Engineer: The target is a bacterial DUF4242 domain-containing protein: MAKVLVMRYDKGKVPPSAVTDEFKKTLGGALGKYLEENPQVKFNGLYVNEEGTGICDWEAPDAQAVKKFIDSAGGSYDEIIAVDKLL

The starting minibinder is: SRIEREIRGMASELDRLSVELERLRRRPSEEEFRRIASRFESLVNYFERFAEELRREGLSEEERLFLAARIALIRLRILVIRRDIERAAQ

In silico complex, binder last:
Amino acid sequence: MAKVLVMRYDKGKVPPSAVTDEFKKTLGGALGKYLEENPQVKFNGLYVNEEGTGICDWEAPDAQAVKKFIDSAGGSYDEIIAVDKLL
Amino acid sequence: SRIEREIRGMASELDRLSVELERLRRRPSEEEFRRIASRFESLVNYFERFAEELRREGLSEEERLFLAARIALIRLRILVIRRDIERAAQ
């Protein structure tokens, strides 16, 4: 198990001003289905600034498990990295 | 599949428009702006017809969830590019 971060500096930015309730519901549907089928995966949140630059925080077996979901949902990103929680 | 190819095609065109808008920010040109805006509007019209036709497809529940997510992400990108075009027009 690892902490996995999805990094968005250029690609896949999600500006809050462009996010609707319908967008969140729709993405939540695909996410919910994935989490039901992969109980070892946890989604901890998507955190962005006003430009949509930010991170997506996961617990998963590896970065590939997170990449599989994002690719299935058609998402974009700059990096997906497994990290250590130091503090 | 045909649906996957269509989605990839629209995503690729959005990528190209984004690159061109970034270049336009650095080197303004009214001719290039009009060309980009026209291409963008054509893409939006195509996307809306595609999304409407997709609602009528006989898809499983799982297929609908993931395709809806793909469509929602393209719509988000369209909204972002529209914002960038509006800012470039000022």

Analyst: Every structure and every effect on binding here is a computed prediction, not a measurement.

Engineer: Binder Leu73, in the third helix, touches the target's Phe23 and Gly74. What does Leu73 to Phe predict for engagement?

Analyst: Probably stronger engagement, so this candidate becomes the current lead. The ring keeps both contacts and adds target Leu27, Ala73 and Gly75, apparently filling a hydrophobic patch more completely.

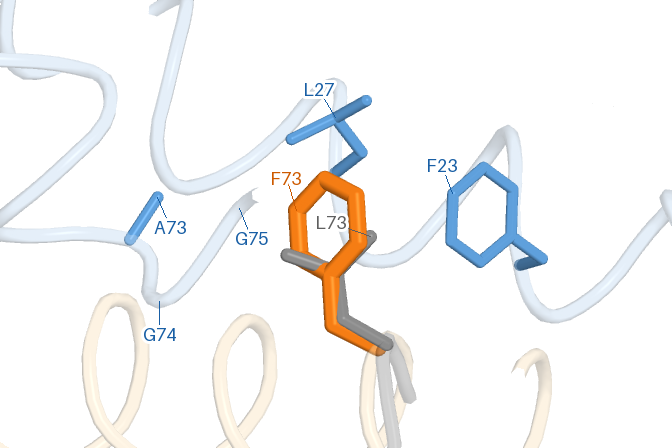
Leu73 to Phe beside target Phe23, Leu27 and Ala73, with the old side chain gray, the new one orange and target residues blue. Here and below, any dashes link polar atoms that lie close in one sampled model; the text counts only contacts that most of the models share.

Engineer: Binder Phe66 meets target Ala30, Lys33, Phe69 and Ser72, while binder Leu76 meets target Ala18, Val19 and Phe23. Is Phe66 to Tyr with Leu76 to Arg stronger or weaker?

Analyst: Much weaker in the prediction, with no reliable placement on the target. Burying arginine among nonpolar residues could be costly, but this pair alone cannot assign blame.

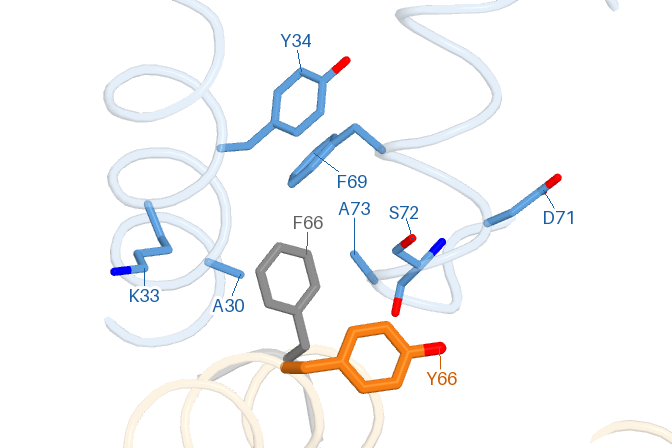
Phe66 to Tyr, overlaid on the earlier pose, near target Ala30, Lys33 and Phe69.

Engineer: Binder Ala72 rests against target Phe23 and Thr26. Does Ala72 to Pro improve binding?

Analyst: No, predicted binding is far worse, and the pose becomes uncertain. Proline lacks a backbone amide hydrogen and probably distorts the middle of this helix.

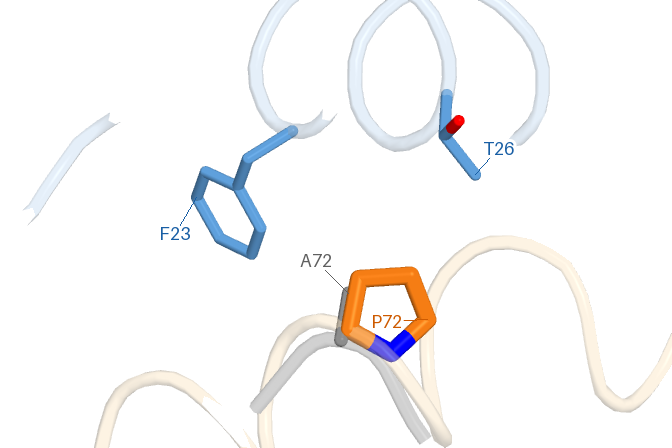
Ala72 to Pro beside target Phe23 and Thr26.

Engineer: Binder Leu65, early in that helix, touches target Gly29 and Lys33. Does Leu65 to Asn push affinity up or down?

Analyst: Sharply down, as modelled. Asparagine makes no lasting contact, and binder Glu62 and Phe66 lose contacts too. A small polar amide seems poorly suited to lying against this target helix.

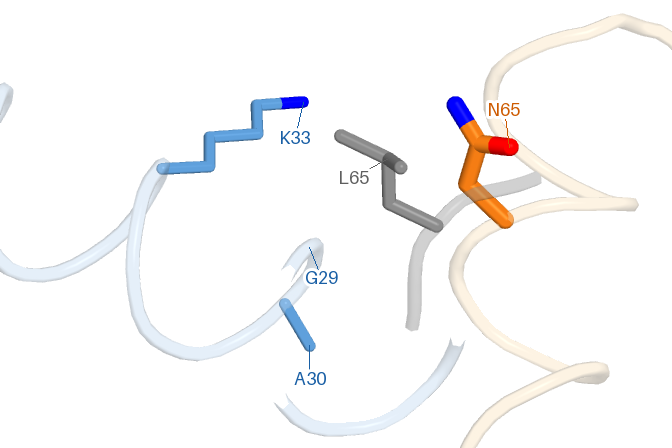
Leu65 to Asn near target Gly29, Ala30 and Lys33.

Engineer: Binder Arg83, late in the third helix, hydrogen-bonds to target Ser17. Would Arg83 to Tyr lose grip?

Analyst: Yes, the predicted grip loosens greatly. Tyrosine lies against target Pro15, Ser17 and Ala18, but the hydrogen bond goes and the binder shifts. Accommodating the ring may disturb the fit elsewhere.

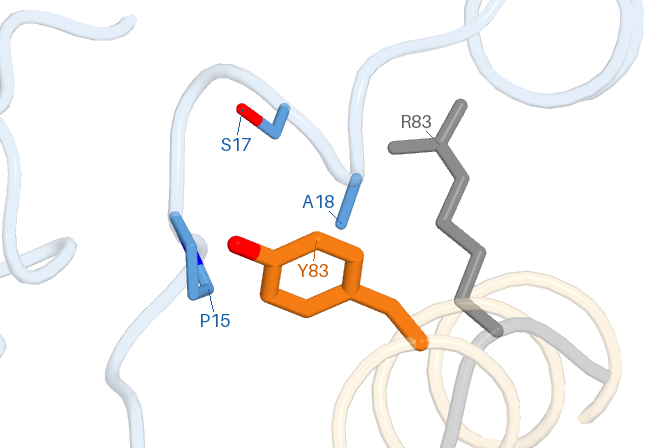
Arg83 to Tyr, with the old binder overlaid on the new pose, near target Pro15, Ser17 and Ala18.

Engineer: Binder Val80 touches Pro15 in a target loop. Does Val80 to Asn weaken binding?

Analyst: Yes, the prediction is weaker. Asparagine still reaches the proline, but binder Leu76 trades target Ala18 and Val19 for Val14. Proline's nonpolar ring probably prefers a nonpolar partner.

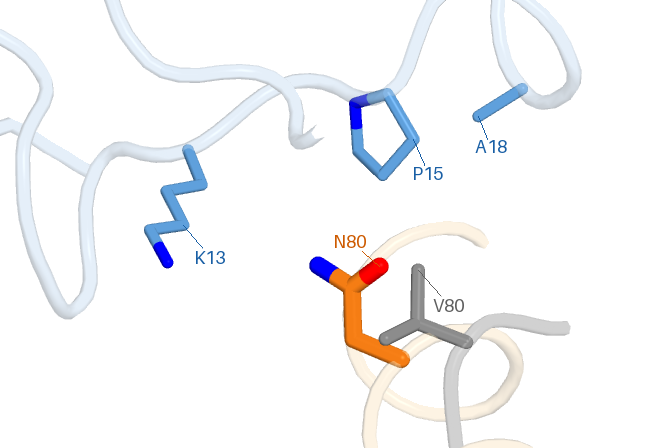
Val80 to Asn near target Lys13, Pro15 and Ala18.

Engineer: Binder Arg70 touches target Ala73 and Gly74 and hydrogen-bonds to the backbone at Asp71 and Ala73. What should Arg70 to Trp do to engagement?

Analyst: Probably much weaker engagement, and no dependable pose emerges. A bulky, rigid ring may fit badly where the target's helix runs into a loop.

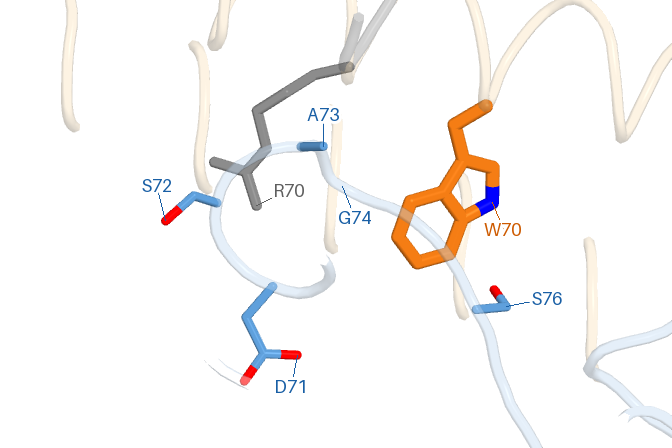
Arg70 to Trp, overlaid on the earlier pose, near target Asp71, Ala73 and Gly74.

Engineer: Binder Leu76 sits against target Ala18, Val19 and Phe23. Is Leu76 to Ser a stronger or weaker candidate?

Analyst: Far weaker, by prediction. Serine keeps only Phe23, and is likely too small and polar to cover this hydrophobic surface.

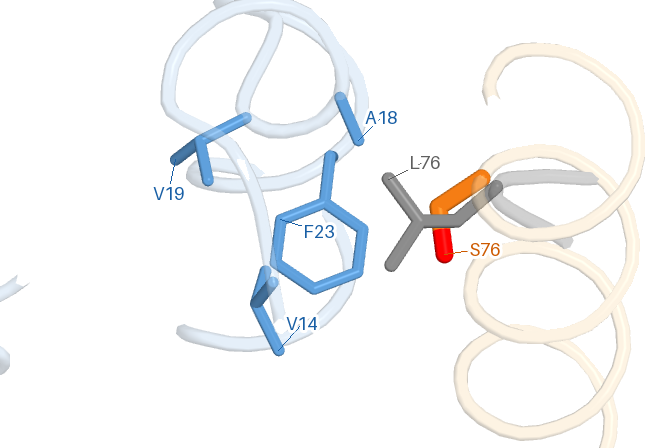
Leu76 to Ser near target Ala18, Val19 and Phe23.

Engineer: Binder Phe73 spans target Phe23, Leu27 and Ala73 through Gly75. Does Phe73 to Gln bind better?

Analyst: No, it is predicted to bind far worse. Glutamine touches only Gly75. With leucine intermediate, this position appears to reward a broad nonpolar surface.

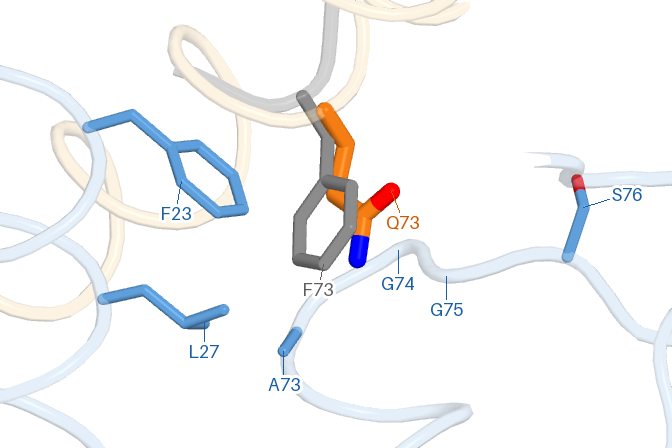
Phe73 to Gln near target Phe23, Leu27 and Gly75.

Engineer: Binder Leu65 and Phe66 both touch target Lys33, among their other partners. Do Leu65 to Glu and Phe66 to Lys together move affinity up or down?

Analyst: Predicted affinity drops steeply. Glutamate only grazes target Lys33 despite the opposite charge, and the new lysine finds no stable partner. Lost hydrophobic packing is the likely cause, though neither substitution is isolated.

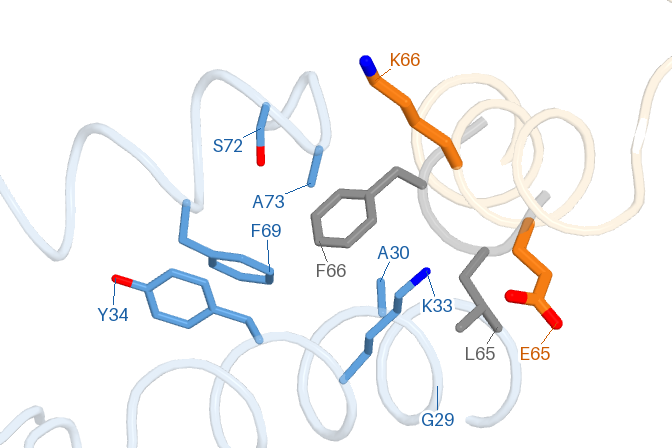
Leu65 to Glu and Phe66 to Lys near target Ala30, Lys33 and Phe69.

Engineer: Would Phe66 to Tyr alone, against target Ala30, Lys33, Phe69 and Ser72, lose grip?

Analyst: No, the modelled grip is about the same, and the current lead stays. Tyrosine keeps all those contacts except Lys33. The hydroxyl seems tolerated, which points to Leu76 to Arg as the problem in the earlier pair.

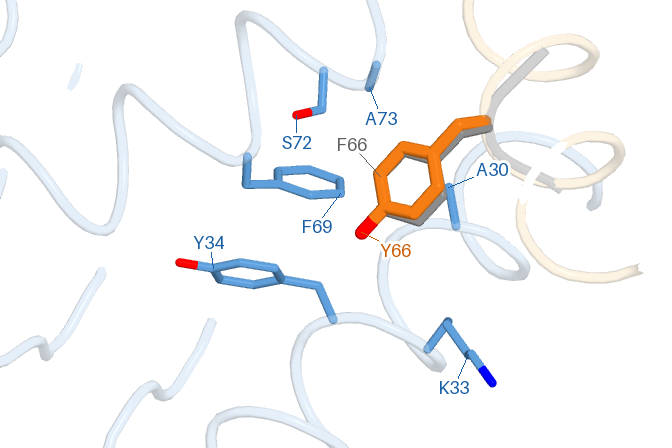
Phe66 to Tyr near target Ala30, Phe69 and Ser72.

Engineer: Does Leu65 to His, where the leucine meets target Gly29 and Lys33, weaken binding?

Analyst: Yes, predicted binding weakens. Histidine keeps both and adds target Ala30, while binder Arg83 and Arg87 form salt bridges with target Glu51. These gains don't explain the decline, though histidine's polarity might.

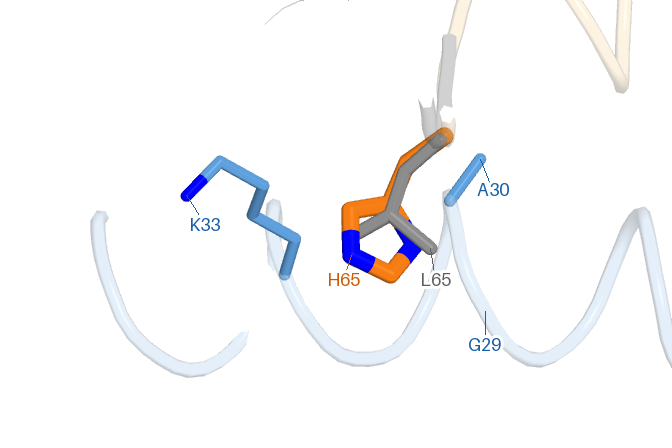
Leu65 to His near target Gly29, Ala30 and Lys33.

Engineer: Binder Leu65 still faces target Gly29 and Lys33, and binder Arg70 the stretch from Asp71 to Gly74. What do Leu65 to Pro and Arg70 to Lys predict together?

Analyst: Probably stronger engagement, and both carry into the current lead. Proline touches target Ala30 and Lys33, while lysine keeps only the contact and backbone hydrogen bond with Ala73. Binder Phe66 gains target Tyr34, Arg83 gains target Pro15 and Glu51, and binder Glu62 no longer sits near the like-charged target Glu37. Proline is often tolerated near a helix's start, but neither substitution can take sole credit.

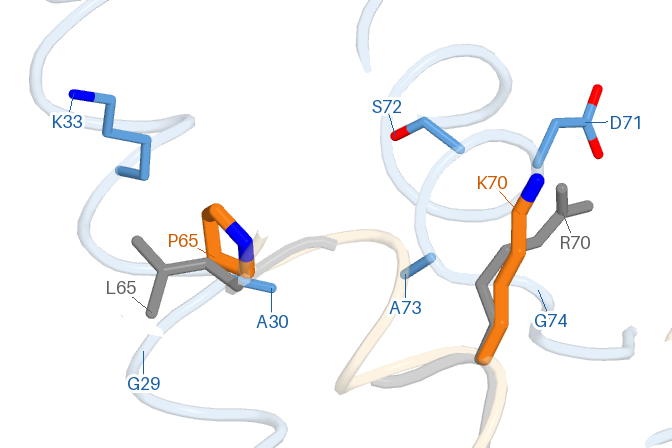
Leu65 to Pro and Arg70 to Lys near target Ala30, Lys33 and Ala73.

Engineer: With binder Lys70 against target Ala73, is Lys70 to Trp stronger or weaker?

Analyst: Much weaker, according to the prediction. Tryptophan adds target Ser72 and Gly74, but binder Leu76, Leu79 and Arg83 each lose a contact. Its bulk may lever the rest of the helix away.

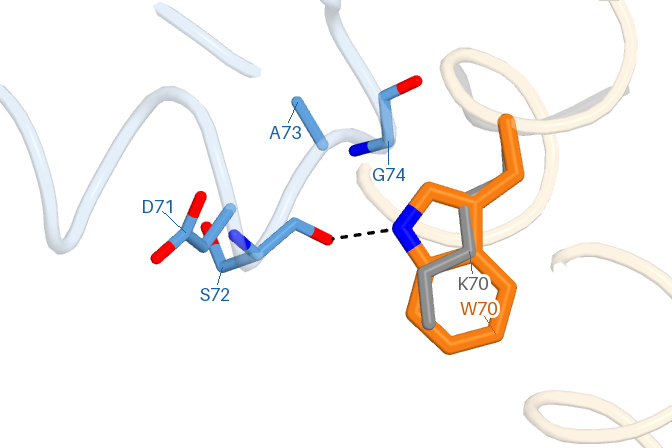
Lys70 to Trp near target Ser72, Ala73 and Gly74.

Engineer: Binder Pro65 touches target Ala30 and Lys33. Does Pro65 to Val improve binding?

Analyst: No, modelled binding is worse. Valine keeps both contacts, but binder Phe66 loses target Tyr34. Proline may help position its neighbor, so being nonpolar seems only part of the requirement.

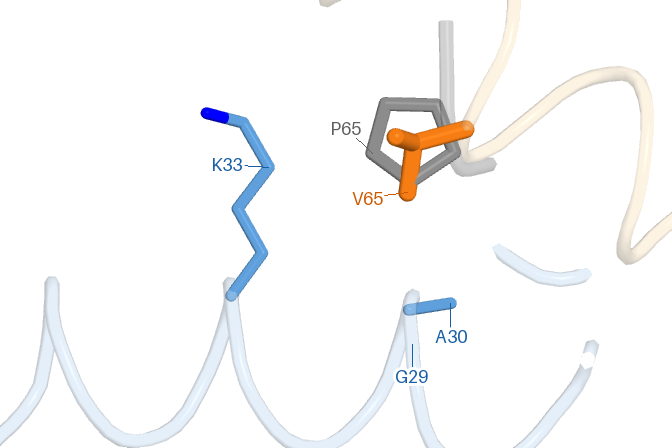
Pro65 to Val near target Ala30 and Lys33.

Engineer: Does Lys70 to Met, at the contact with target Ala73, push affinity up or down?

Analyst: Down, in the prediction. Local contacts survive, but binder Arg83 and Arg87 lose their salt bridges to target Glu51. Positive charge may help at this position, though nearby contacts don't show why.

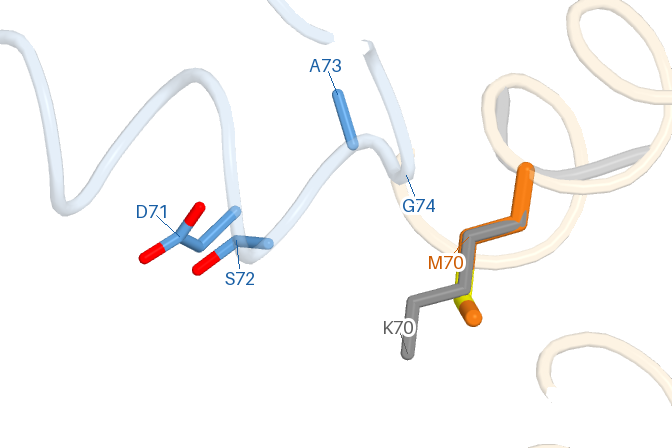
Lys70 to Met near target Asp71 and Ala73.

Engineer: Binder Phe66 now touches target Ala30, Lys33, Tyr34, Phe69 and Ser72. Would Phe66 to Leu lose grip?

Analyst: No, the expected grip is about equal, and the current lead keeps phenylalanine. Leucine touches only target Ser72 and Ala73, so an aromatic ring appears optional here.

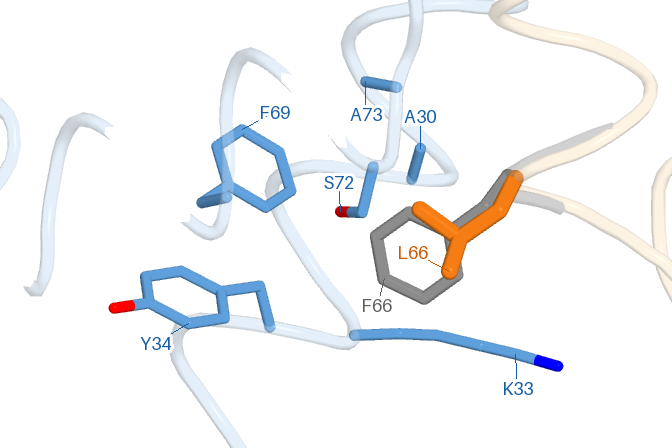
Phe66 to Leu near target Phe69, Ser72 and Ala73.

Engineer: Binder Ser18, in the first helix, has no consistent target contact. Does Ser18 to Phe weaken binding?

Analyst: No, it strengthens predicted binding and joins the current lead. The ring reaches Asp10 and Lys11 in a target loop. The added surface seemingly outweighs bringing binder Glu22 near the like-charged Asp10.

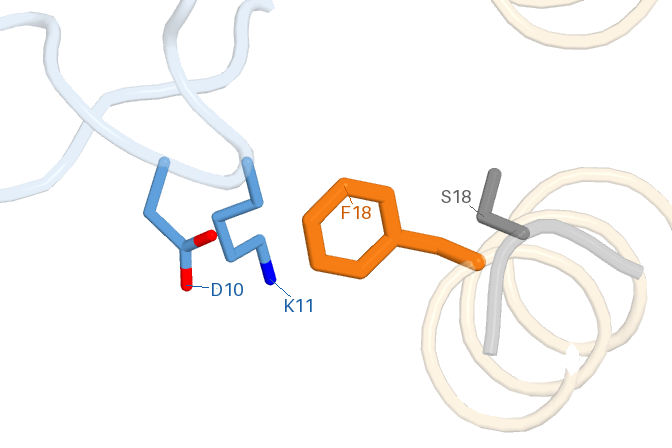
Ser18 to Phe beside target Asp10 and Lys11.

Engineer: Binder Phe18 touches that loop, and binder Phe66 retains its partners around target Tyr34. What do Phe18 to Asn and Phe66 to Trp predict for engagement?

Analyst: Probably much weaker engagement. Asparagine loses the loop, tryptophan trades target Lys33 for Ala73, and binder Glu61 loses a hydrogen bond to target Thr26. Losing the loop contact plausibly matters, but tryptophan's bulk could also contribute.

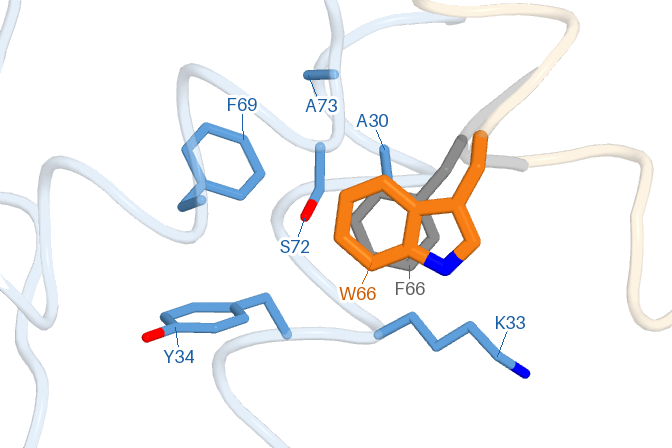
Phe66 to Trp near target Ala30, Tyr34 and Phe69.

Engineer: Which candidate is best overall?

Analyst: The one carrying Ser18 to Phe, Leu65 to Pro, Arg70 to Lys and Leu73 to Phe. It is predicted to bind far better than the start, with a confidently modelled interface.

Its sequence is: SRIEREIRGMASELDRLFVELERLRRRPSEEEFRRIASRFESLVNYFERFAEELRREGLSEEERPFLAAKIAFIRLRILVIRRDIERAAQ

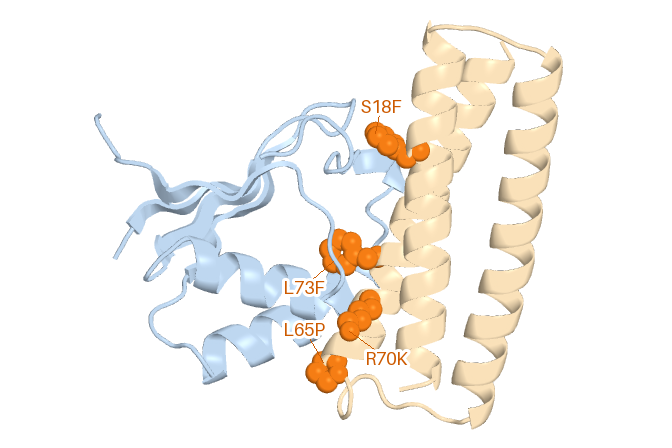
The whole final complex, with the target pale blue, the binder pale orange and side chains that differ from the start as orange spheres.

Engineer: What does this target want from a binder?

Analyst: The predictions favor a helix with a nonpolar face centered on target Phe23. On the binder, that means phenylalanine at 73, leucine at 76, alanine at 72, and valine at 80 against target Pro15. Position 66 accepts phenylalanine, tyrosine or leucine. Around that core, they favor proline at 65 together with lysine at 70, arginine at 83 near target Glu51, and phenylalanine at 18 to reach target Asp10 and Lys11.

They disfavor polar replacements at 65, 73, 76 and 80, proline in mid-helix, tryptophan or methionine at 70, and tyrosine at 83. Extra local contacts are no guarantee of a better prediction, especially when the rest of the helix loses its fit.